The target was a SnoaL-like domain-containing protein.

Target sequence: MSQADLCRAYLQALNEGNLENVLSLFVPGAVVSSPLYGMKSVEDFYRELFNDTNQSTTTLLNVFSSDAKTVALHFHYKWRMKNEKVVNFECVDVFKLNSDANKFEKITIIYDTHPLRAAFDDVKMS

Starting antibody Fv, numbered sequentially along each chain: VH: EVQLVESGGGLVQPGRSLRLSCTASGFTAKYQGFSWVRQAPGKGLEWVAEIKSKVYGYHTEYAESVKGRFTISRDDSKSIVYLQMNSLRTEDTALYYCTRLNIIGFLGRGPQLRYMDVWGKGTTVTVSS VL: DIQMTQSPSSVSASVGDRVTITCRASQSISNFLNWYQQKPGKAPKLLIYAASRLQSGVPSRFSGSGSGTDFTLTISSLQPEDFASYFCQQSYRAPWTFGGGTKVEME

A model of the two together, with the target as the first chain:
Amino acid sequence: MSQADLCRAYLQALNEGNLENVLSLFVPGAVVSSPLYGMKSVEDFYRELFNDTNQSTTTLLNVFSSDAKTVALHFHYKWRMKNEKVVNFECVDVFKLNSDANKFEKITIIYDTHPLRAAFDDVKMS
Amino acid sequence: EVQLVESGGGLVQPGRSLRLSCTASGFTAKYQGFSWVRQAPGKGLEWVAEIKSKVYGYHTEYAESVKGRFTISRDDSKSIVYLQMNSLRTEDTALYYCTRLNIIGFLGRGPQLRYMDVWGKGTTVTVSS
Amino acid sequence: DIQMTQSPSSVSASVGDRVTITCRASQSISNFLNWYQQKPGKAPKLLIYAASRLQSGVPSRFSGSGSGTDFTLTISSLQPEDFASYFCQQSYRAPWTFGGGTKVEME
Repeated sequence: MSQADLCRAYLQALNEGNLENVLSLFVPGAVVSSPLYGMKSVEDFYRELFNDTNQSTTTLLNVFSSDAKTVALHFHYKWRMKNEKVVNFECVDVFKLNSDANKFEKITIIYDTHPLRAAFDDVKMS
Repeated sequence: EVQLVESGGGLVQPGRSLRLSCTASGFTAKYQGFSWVRQAPGKGLEWVAEIKSKVYGYHTEYAESVKGRFTISRDDSKSIVYLQMNSLRTEDTALYYCTRLNIIGFLGRGPQLRYMDVWGKGTTVTVSS
Repeated sequence: DIQMTQSPSSVSASVGDRVTITCRASQSISNFLNWYQQKPGKAPKLLIYAASRLQSGVPSRFSGSGSGTDFTLTISSLQPEDFASYFCQQSYRAPWTFGGGTKVEME
């Protein structure tokens, strides 16, 4: 699988709500840095995200590669939360690949939290 | 190459037990759900049981026809899924397929759709006197 | 349990024909329906999930439609490799029941 193929598989799994397929793209012990959720294991982060979510709609915008094992995925995310609030934002995920270049070992998620913070706080109180 | 390989089928008398095994390779089995589907000779498909991954708490479900007699389980360290079949009956005679189970749907609300995207070749169980 | 009724039980067709197979649920299942193909002596193969989503690697001549109780699998131009049995499966409520199958045979 190419880096772009891994990113497309990630967005498809996220978009379909396929928690197990999202996790399958990562090595055991992989970590997430999330602006709203903080630093978490991949399993804890995606389970928590899916528990807070009714629907995700992801649209690929760009994939950027470097000559290291690093790929940046730029996409639009429409997030319908479990309390039915809907937020739309652009997101950049920076992935680090494992030595075999076939799994992710780290994801750094980057987006502006300001337009989302109130909706997120409400979801965590519900 | 993604593969599921079933084993443990055979000829047994009614009331006896068998344990089927399903060995997964070519993907990270511990992050996937699995199911068993059976097909009697010349008949259609019948779902038997499912087991979810650790992230879903290893939750299981069974067809009513096997509930209380069959137990699905998994050993993630070996990438093996089992079907323990007790108190076998002649109507349990079938080719048993192991499948990789996909679940789509978020945990906040709404139902989850299941579909089986990878199938093994099956192992035959014959229950007769 | 949700019963799935397929029709016809068999169809004779020629290469190039348009083939339509129907599946009816005993109650509404939204779009929670899958289609599988099974060739003689082989394991089933997923064609369509969620009523209309084509599985990766499946030719575009296969399409699915429907919602609620009535669903259709269409093969727009039958190919030699499409002579097989076809099964629907509901995924709305356990047990995940299959239809009785439709055998597509060479005329």

All structures and effects on binding were computed, and none was tested by experiment.

The first trial, heavy R109L in CDR-H3, was predicted to diminish binding greatly. Heavy Arg109 had made a backbone hydrogen bond with target Asn54, whereas the leucine variant could not be placed reliably on the target. Leucine has the same backbone groups, so that bond alone did not explain the result. The starting design remained the running best.

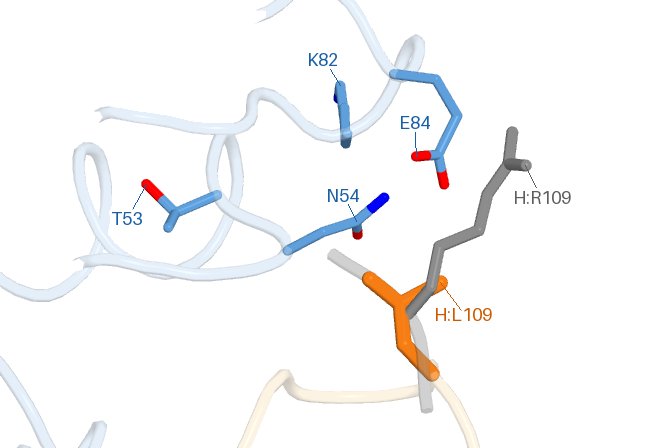
Heavy R109L is laid onto the earlier pose, with the old side chain gray, the new one orange, and target Thr53, Asn54, Lys82 and Glu84 blue. The close-ups each come from a single predicted structure, whose polar contacts are dashed; the text follows the consensus of the predictions, so the two can differ.

Next came light Y49A, a framework substitution that was expected to hurt. Light Tyr49 had rested against target Glu16 and hydrogen-bonded to it, while alanine, with neither ring nor hydroxyl, made no lasting contact. Heavy-chain hydrogen bonds to target Glu16, Asn18 and Asn21 also disappeared, and a new salt bridge from heavy Arg109 to target Glu84 apparently did not compensate.

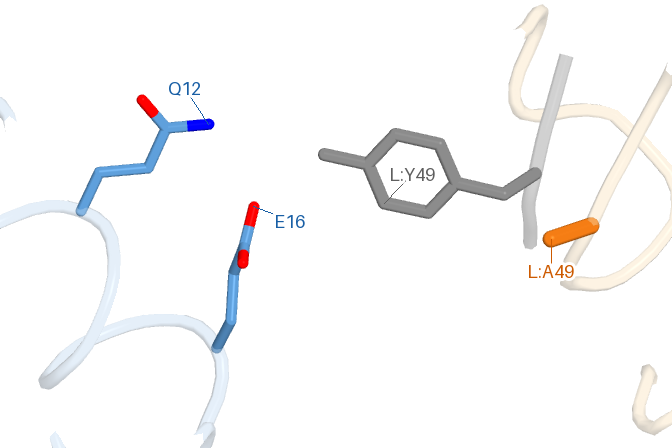
Light Y49A is shown with target Gln12 and Glu16.

With heavy V55Y, in CDR-H2, the antibody was predicted to bind more weakly. Valine had touched target Leu19, Leu23 and Glu43, and tyrosine lost Leu19. Heavy Tyr31 gained a hydrogen bond to target Glu43, while heavy Gln32 switched its bond from target Asn21 to Ser24. The large ring may have fitted this helical surface less well than compact valine.

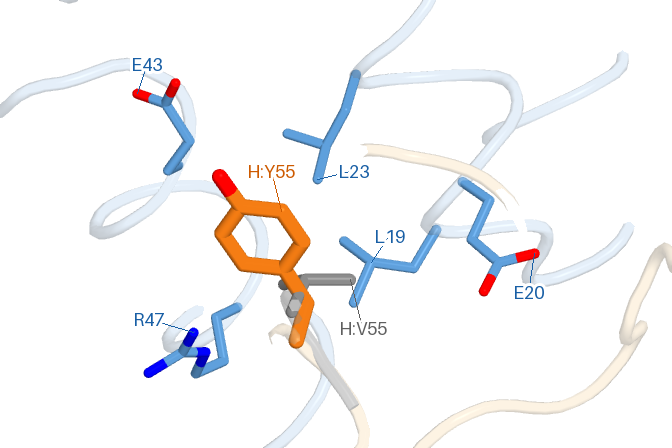
Heavy V55Y is shown with target Leu19, Glu20, Leu23, Glu43 and Arg47.

Heavy L107F, in CDR-H3, was predicted to boost binding and became the running best. Like leucine, phenylalanine lay against target Phe50 and Asn51 and shared a backbone hydrogen bond with Phe50, but it also reached target Leu19. Spanning those hydrophobic side chains with a broad ring probably outweighed the loss of the backbone bond between heavy Gly108 and target Phe50.

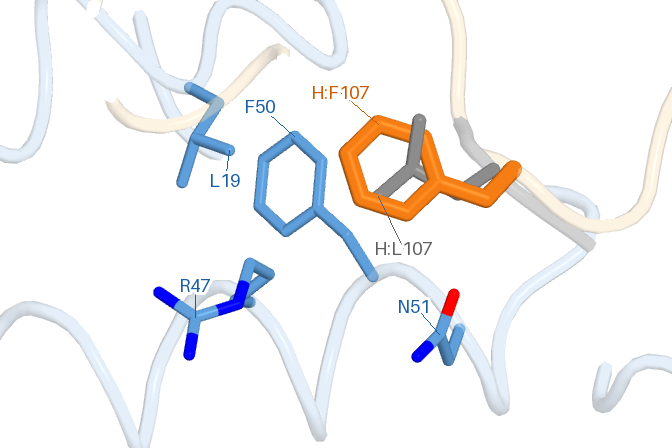
Heavy L107F is shown with target Leu19, Arg47, Phe50 and Asn51.

On that background, heavy V55L was expected to hurt badly. Leucine touched target Leu19, Leu23 and Glu43 just as valine had, so the contacts offered no explanation. Taken with the tyrosine result, it suggested that this position suited a small, beta-branched side chain and that hydrophobicity alone was insufficient.

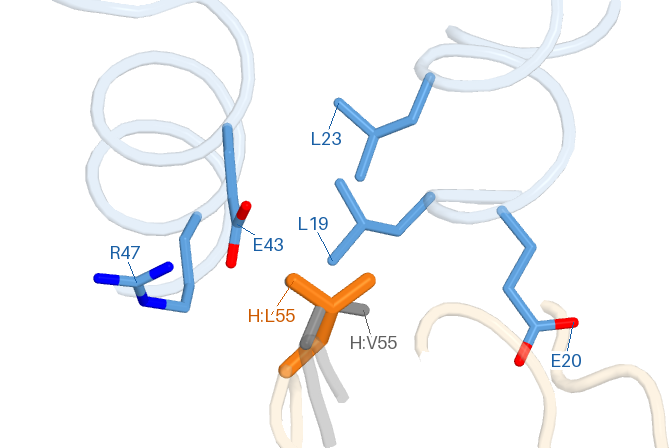
Heavy V55L appears beside target Leu19, Glu20, Leu23, Glu43 and Arg47.

The sixth trial introduced heavy G108S into CDR-H3, and the variant was predicted to bind far more weakly than the running best. Glycine had hydrogen-bonded to the backbone of target Thr53. Serine also bonded there, and heavy Lys30 gained contact with target Pro28, so nothing obvious was lost. Perhaps the loop needed a backbone shape that glycine adopts more easily.

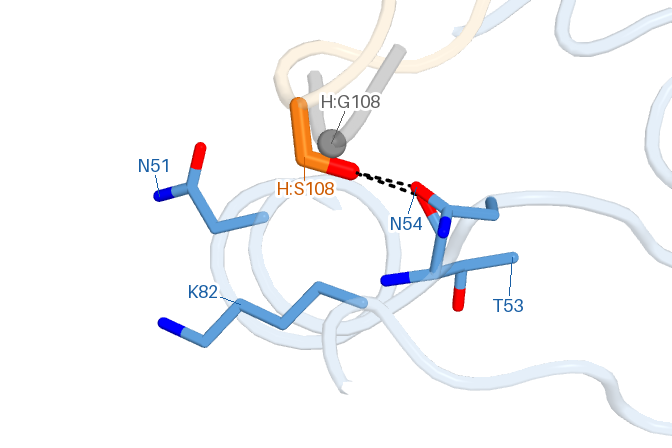
Heavy G108S is shown with target Asn51, Thr53, Asn54 and Lys82.

Enlarging a ring in the same loop, heavy F106W was predicted to diminish binding. Phenylalanine had nestled among target Gly17, Phe50 and the stretch from Thr53 to Ser56. Tryptophan kept all of these and added target Leu14. The extra contact brought no net benefit, possibly because the larger ring strained the fit.

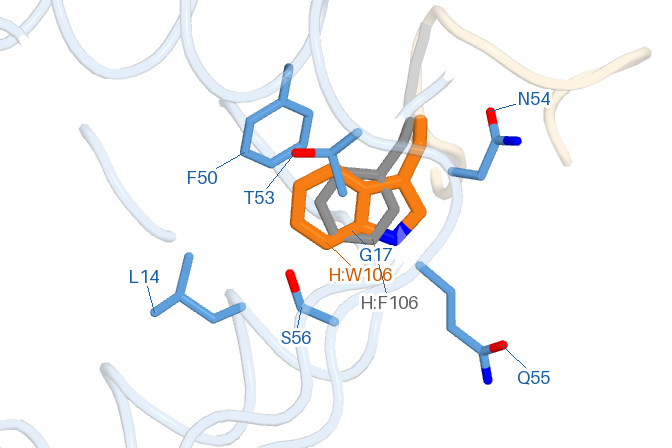
Heavy F106W is shown with target Leu14, Gly17, Phe50 and Thr53 through Ser56.

At the same position, heavy F106N was expected to hurt severely. The small, polar asparagine held no stable contact with the target. Heavy Phe107 exchanged target Leu19 for Gly17 and Thr53, and the loop lost backbone bonds to target Gly17 and Phe50, although heavy Lys30 picked up target Pro28. The ring of heavy Phe106 therefore seemed to keep its neighbors in position as well as filling its own site.

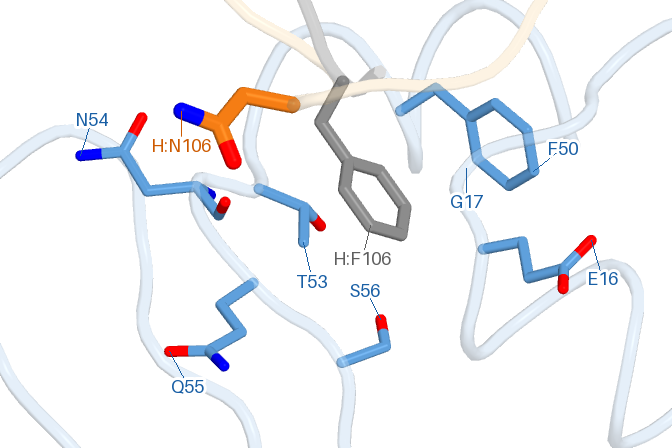
Heavy F106N is shown with target Glu16, Gly17, Phe50 and Thr53 through Ser56.

The variant carrying heavy F107E was predicted to bind much more weakly. Phenylalanine had covered target Leu19, Phe50 and Asn51, but glutamate gave no dependable model of the complex. A likely reason was the cost of stripping water from a charged group to set it against a largely hydrophobic patch.

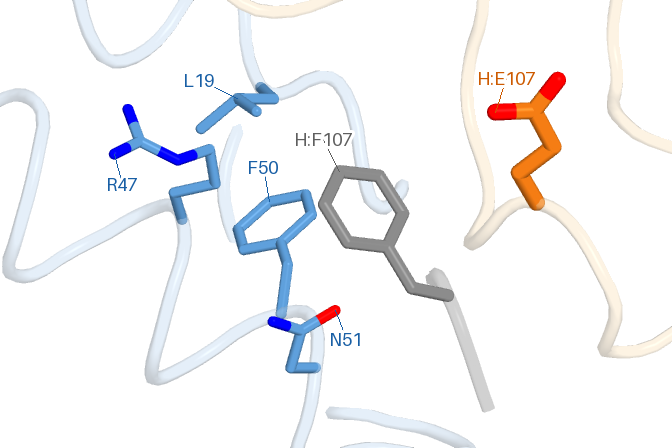
Heavy F107E is laid onto the earlier pose beside target Leu19, Arg47, Phe50 and Asn51.

In the tenth trial, heavy G105D in CDR-H3 was predicted to diminish binding sharply. Glycine had joined target Gly17 through a hydrogen bond between their backbones, while the aspartate variant's position on the target was uncertain. So close an approach may have left little room for a side chain, particularly a negative one near target Glu16.

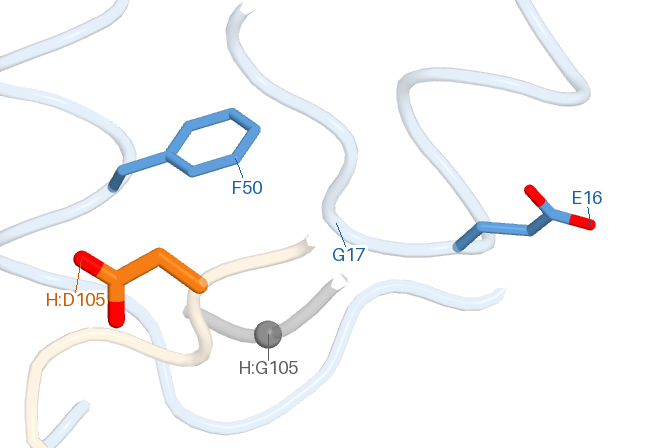
Heavy G105D is laid onto the earlier pose beside target Glu16, Gly17 and Phe50.

Then came heavy F106M, which was expected to hurt greatly. Methionine made a backbone bond with target Gly17 but reproduced none of the ring's packing. Heavy Phe107 moved onto target Glu16 and Gly17, giving up Leu19, Asn51 and its backbone bond to Phe50. A flexible hydrophobic chain apparently could not replace a rigid ring, consistent with tryptophan being the least damaging replacement here.

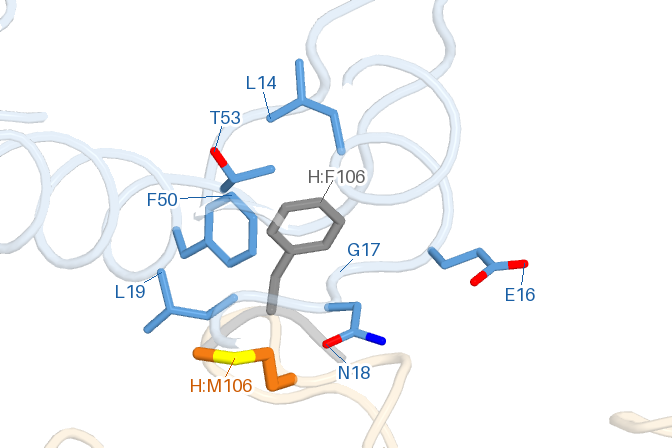
Heavy F106M is shown with target Leu14, Glu16 through Leu19, Phe50 and Thr53.

Heavy N102Q, earlier in CDR-H3, was expected to help, and it joined heavy L107F in the running best. Just before this substitution, heavy Asn102 had hydrogen-bonded only to target Asn18. Glutamine bonded to both Asn18 and Asn21, recovering a link present in the starting design, perhaps because its extra methylene gave the amide an easier reach. Heavy Val55 also gained contact with target Glu20 and a backbone hydrogen bond to target Arg47, so some benefit may have arisen in CDR-H2.

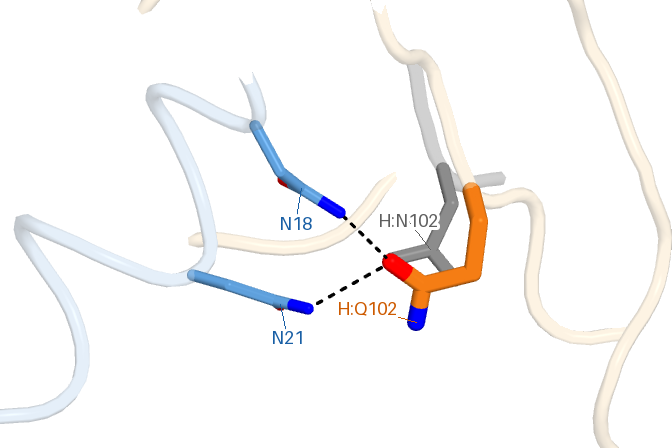
Heavy N102Q is shown with target Asn18 and Asn21.

Next door, heavy I103V was predicted to leave binding about the same and was not carried forward. Both isoleucine and valine only grazed target Gly17, Asn18 and Glu20, so trimming a carbon probably removed little of value.

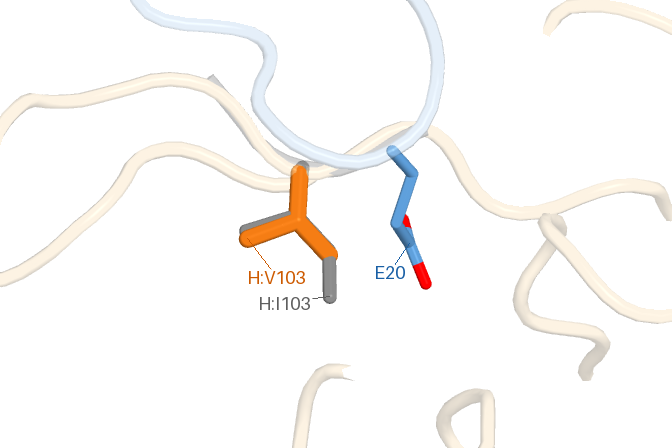
Heavy I103V is shown with target Glu20.

With light Y49L, the antibody was predicted to bind far more weakly than the running best. Leucine, like alanine, lost the tyrosine's packing and hydrogen bond with target Glu16. Heavy Tyr31 gained contact with target Glu20, but the recently acquired contacts of heavy Gln102 and Val55 vanished. Both substitutions suggested that a ring bearing a hydrogen-bond donor suited this glutamate better than an aliphatic side chain.

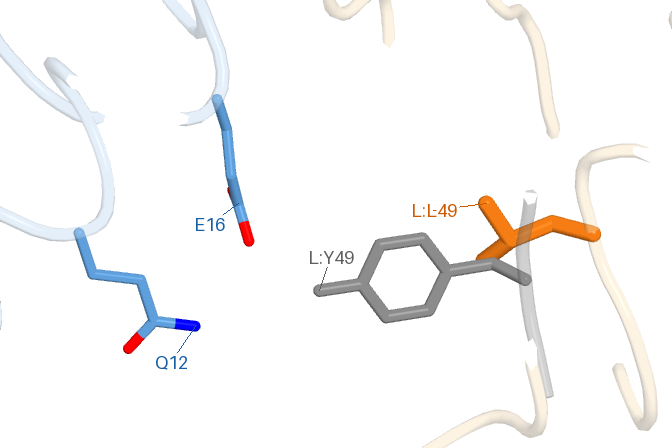
Light Y49L appears beside target Gln12 and Glu16.

Light R53S, in CDR-L2, was expected to make little difference, and the running best stayed as it was. Arginine had formed a salt bridge with target Glu16, while serine made no persistent contact. The attraction may have been largely offset by the cost of taking both charges out of water, as often happens at protein surfaces.

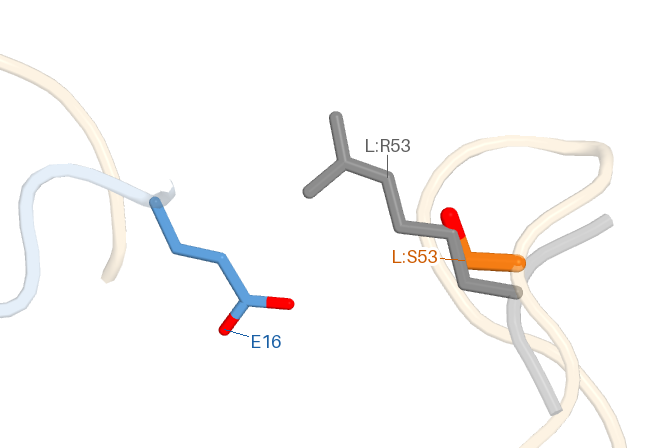
Light R53S is shown with target Glu16.

The best design overall carried heavy L107F and heavy N102Q. Its interface was modeled with confidence, and it was predicted to bind far more tightly than the starting antibody.

Final sequence: VH: EVQLVESGGGLVQPGRSLRLSCTASGFTAKYQGFSWVRQAPGKGLEWVAEIKSKVYGYHTEYAESVKGRFTISRDDSKSIVYLQMNSLRTEDTALYYCTRLQIIGFFGRGPQLRYMDVWGKGTTVTVSS VL: DIQMTQSPSSVSASVGDRVTITCRASQSISNFLNWYQQKPGKAPKLLIYAASRLQSGVPSRFSGSGSGTDFTLTISSLQPEDFASYFCQQSYRAPWTFGGGTKVEME

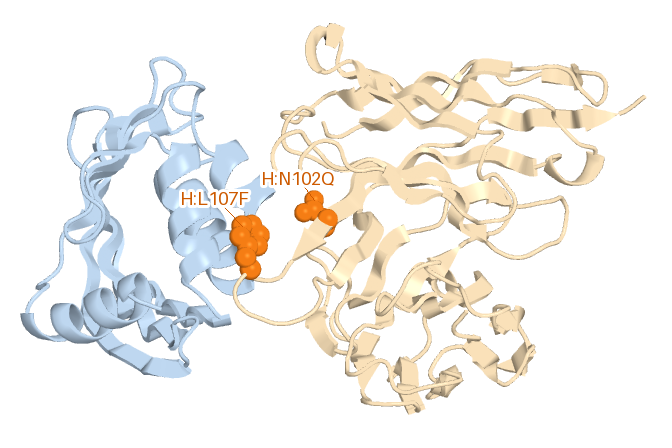
The whole final complex is shown with the target pale blue, the binder pale orange, and the side chains of heavy L107F and N102Q as orange spheres.

Against this target, the predictions favored an interface centered on CDR-H3. Heavy Phe106 lay between target Gly17, Phe50 and the Thr53 to Ser56 stretch, and heavy Phe107 covered target Leu19, Phe50 and Asn51. Flanking these aromatic rings, heavy Gly105, Gly108 and Arg109 supplied backbone hydrogen bonds, while the long amide of heavy Gln102 reached target Asn18 and Asn21. Outside that loop, the preference was for compact heavy Val55 against target Leu19 and Leu23, and light Tyr49 against target Glu16.

The predictions weighed against giving either glycine a side chain, replacing heavy Phe106 with a larger or nonaromatic residue, putting a negative charge at heavy position 107, enlarging heavy Val55, or making heavy Arg109 or light Tyr49 aliphatic. Heavy Ile103 and light Arg53 each tolerated the smaller residue tried, suggesting more freedom at those positions.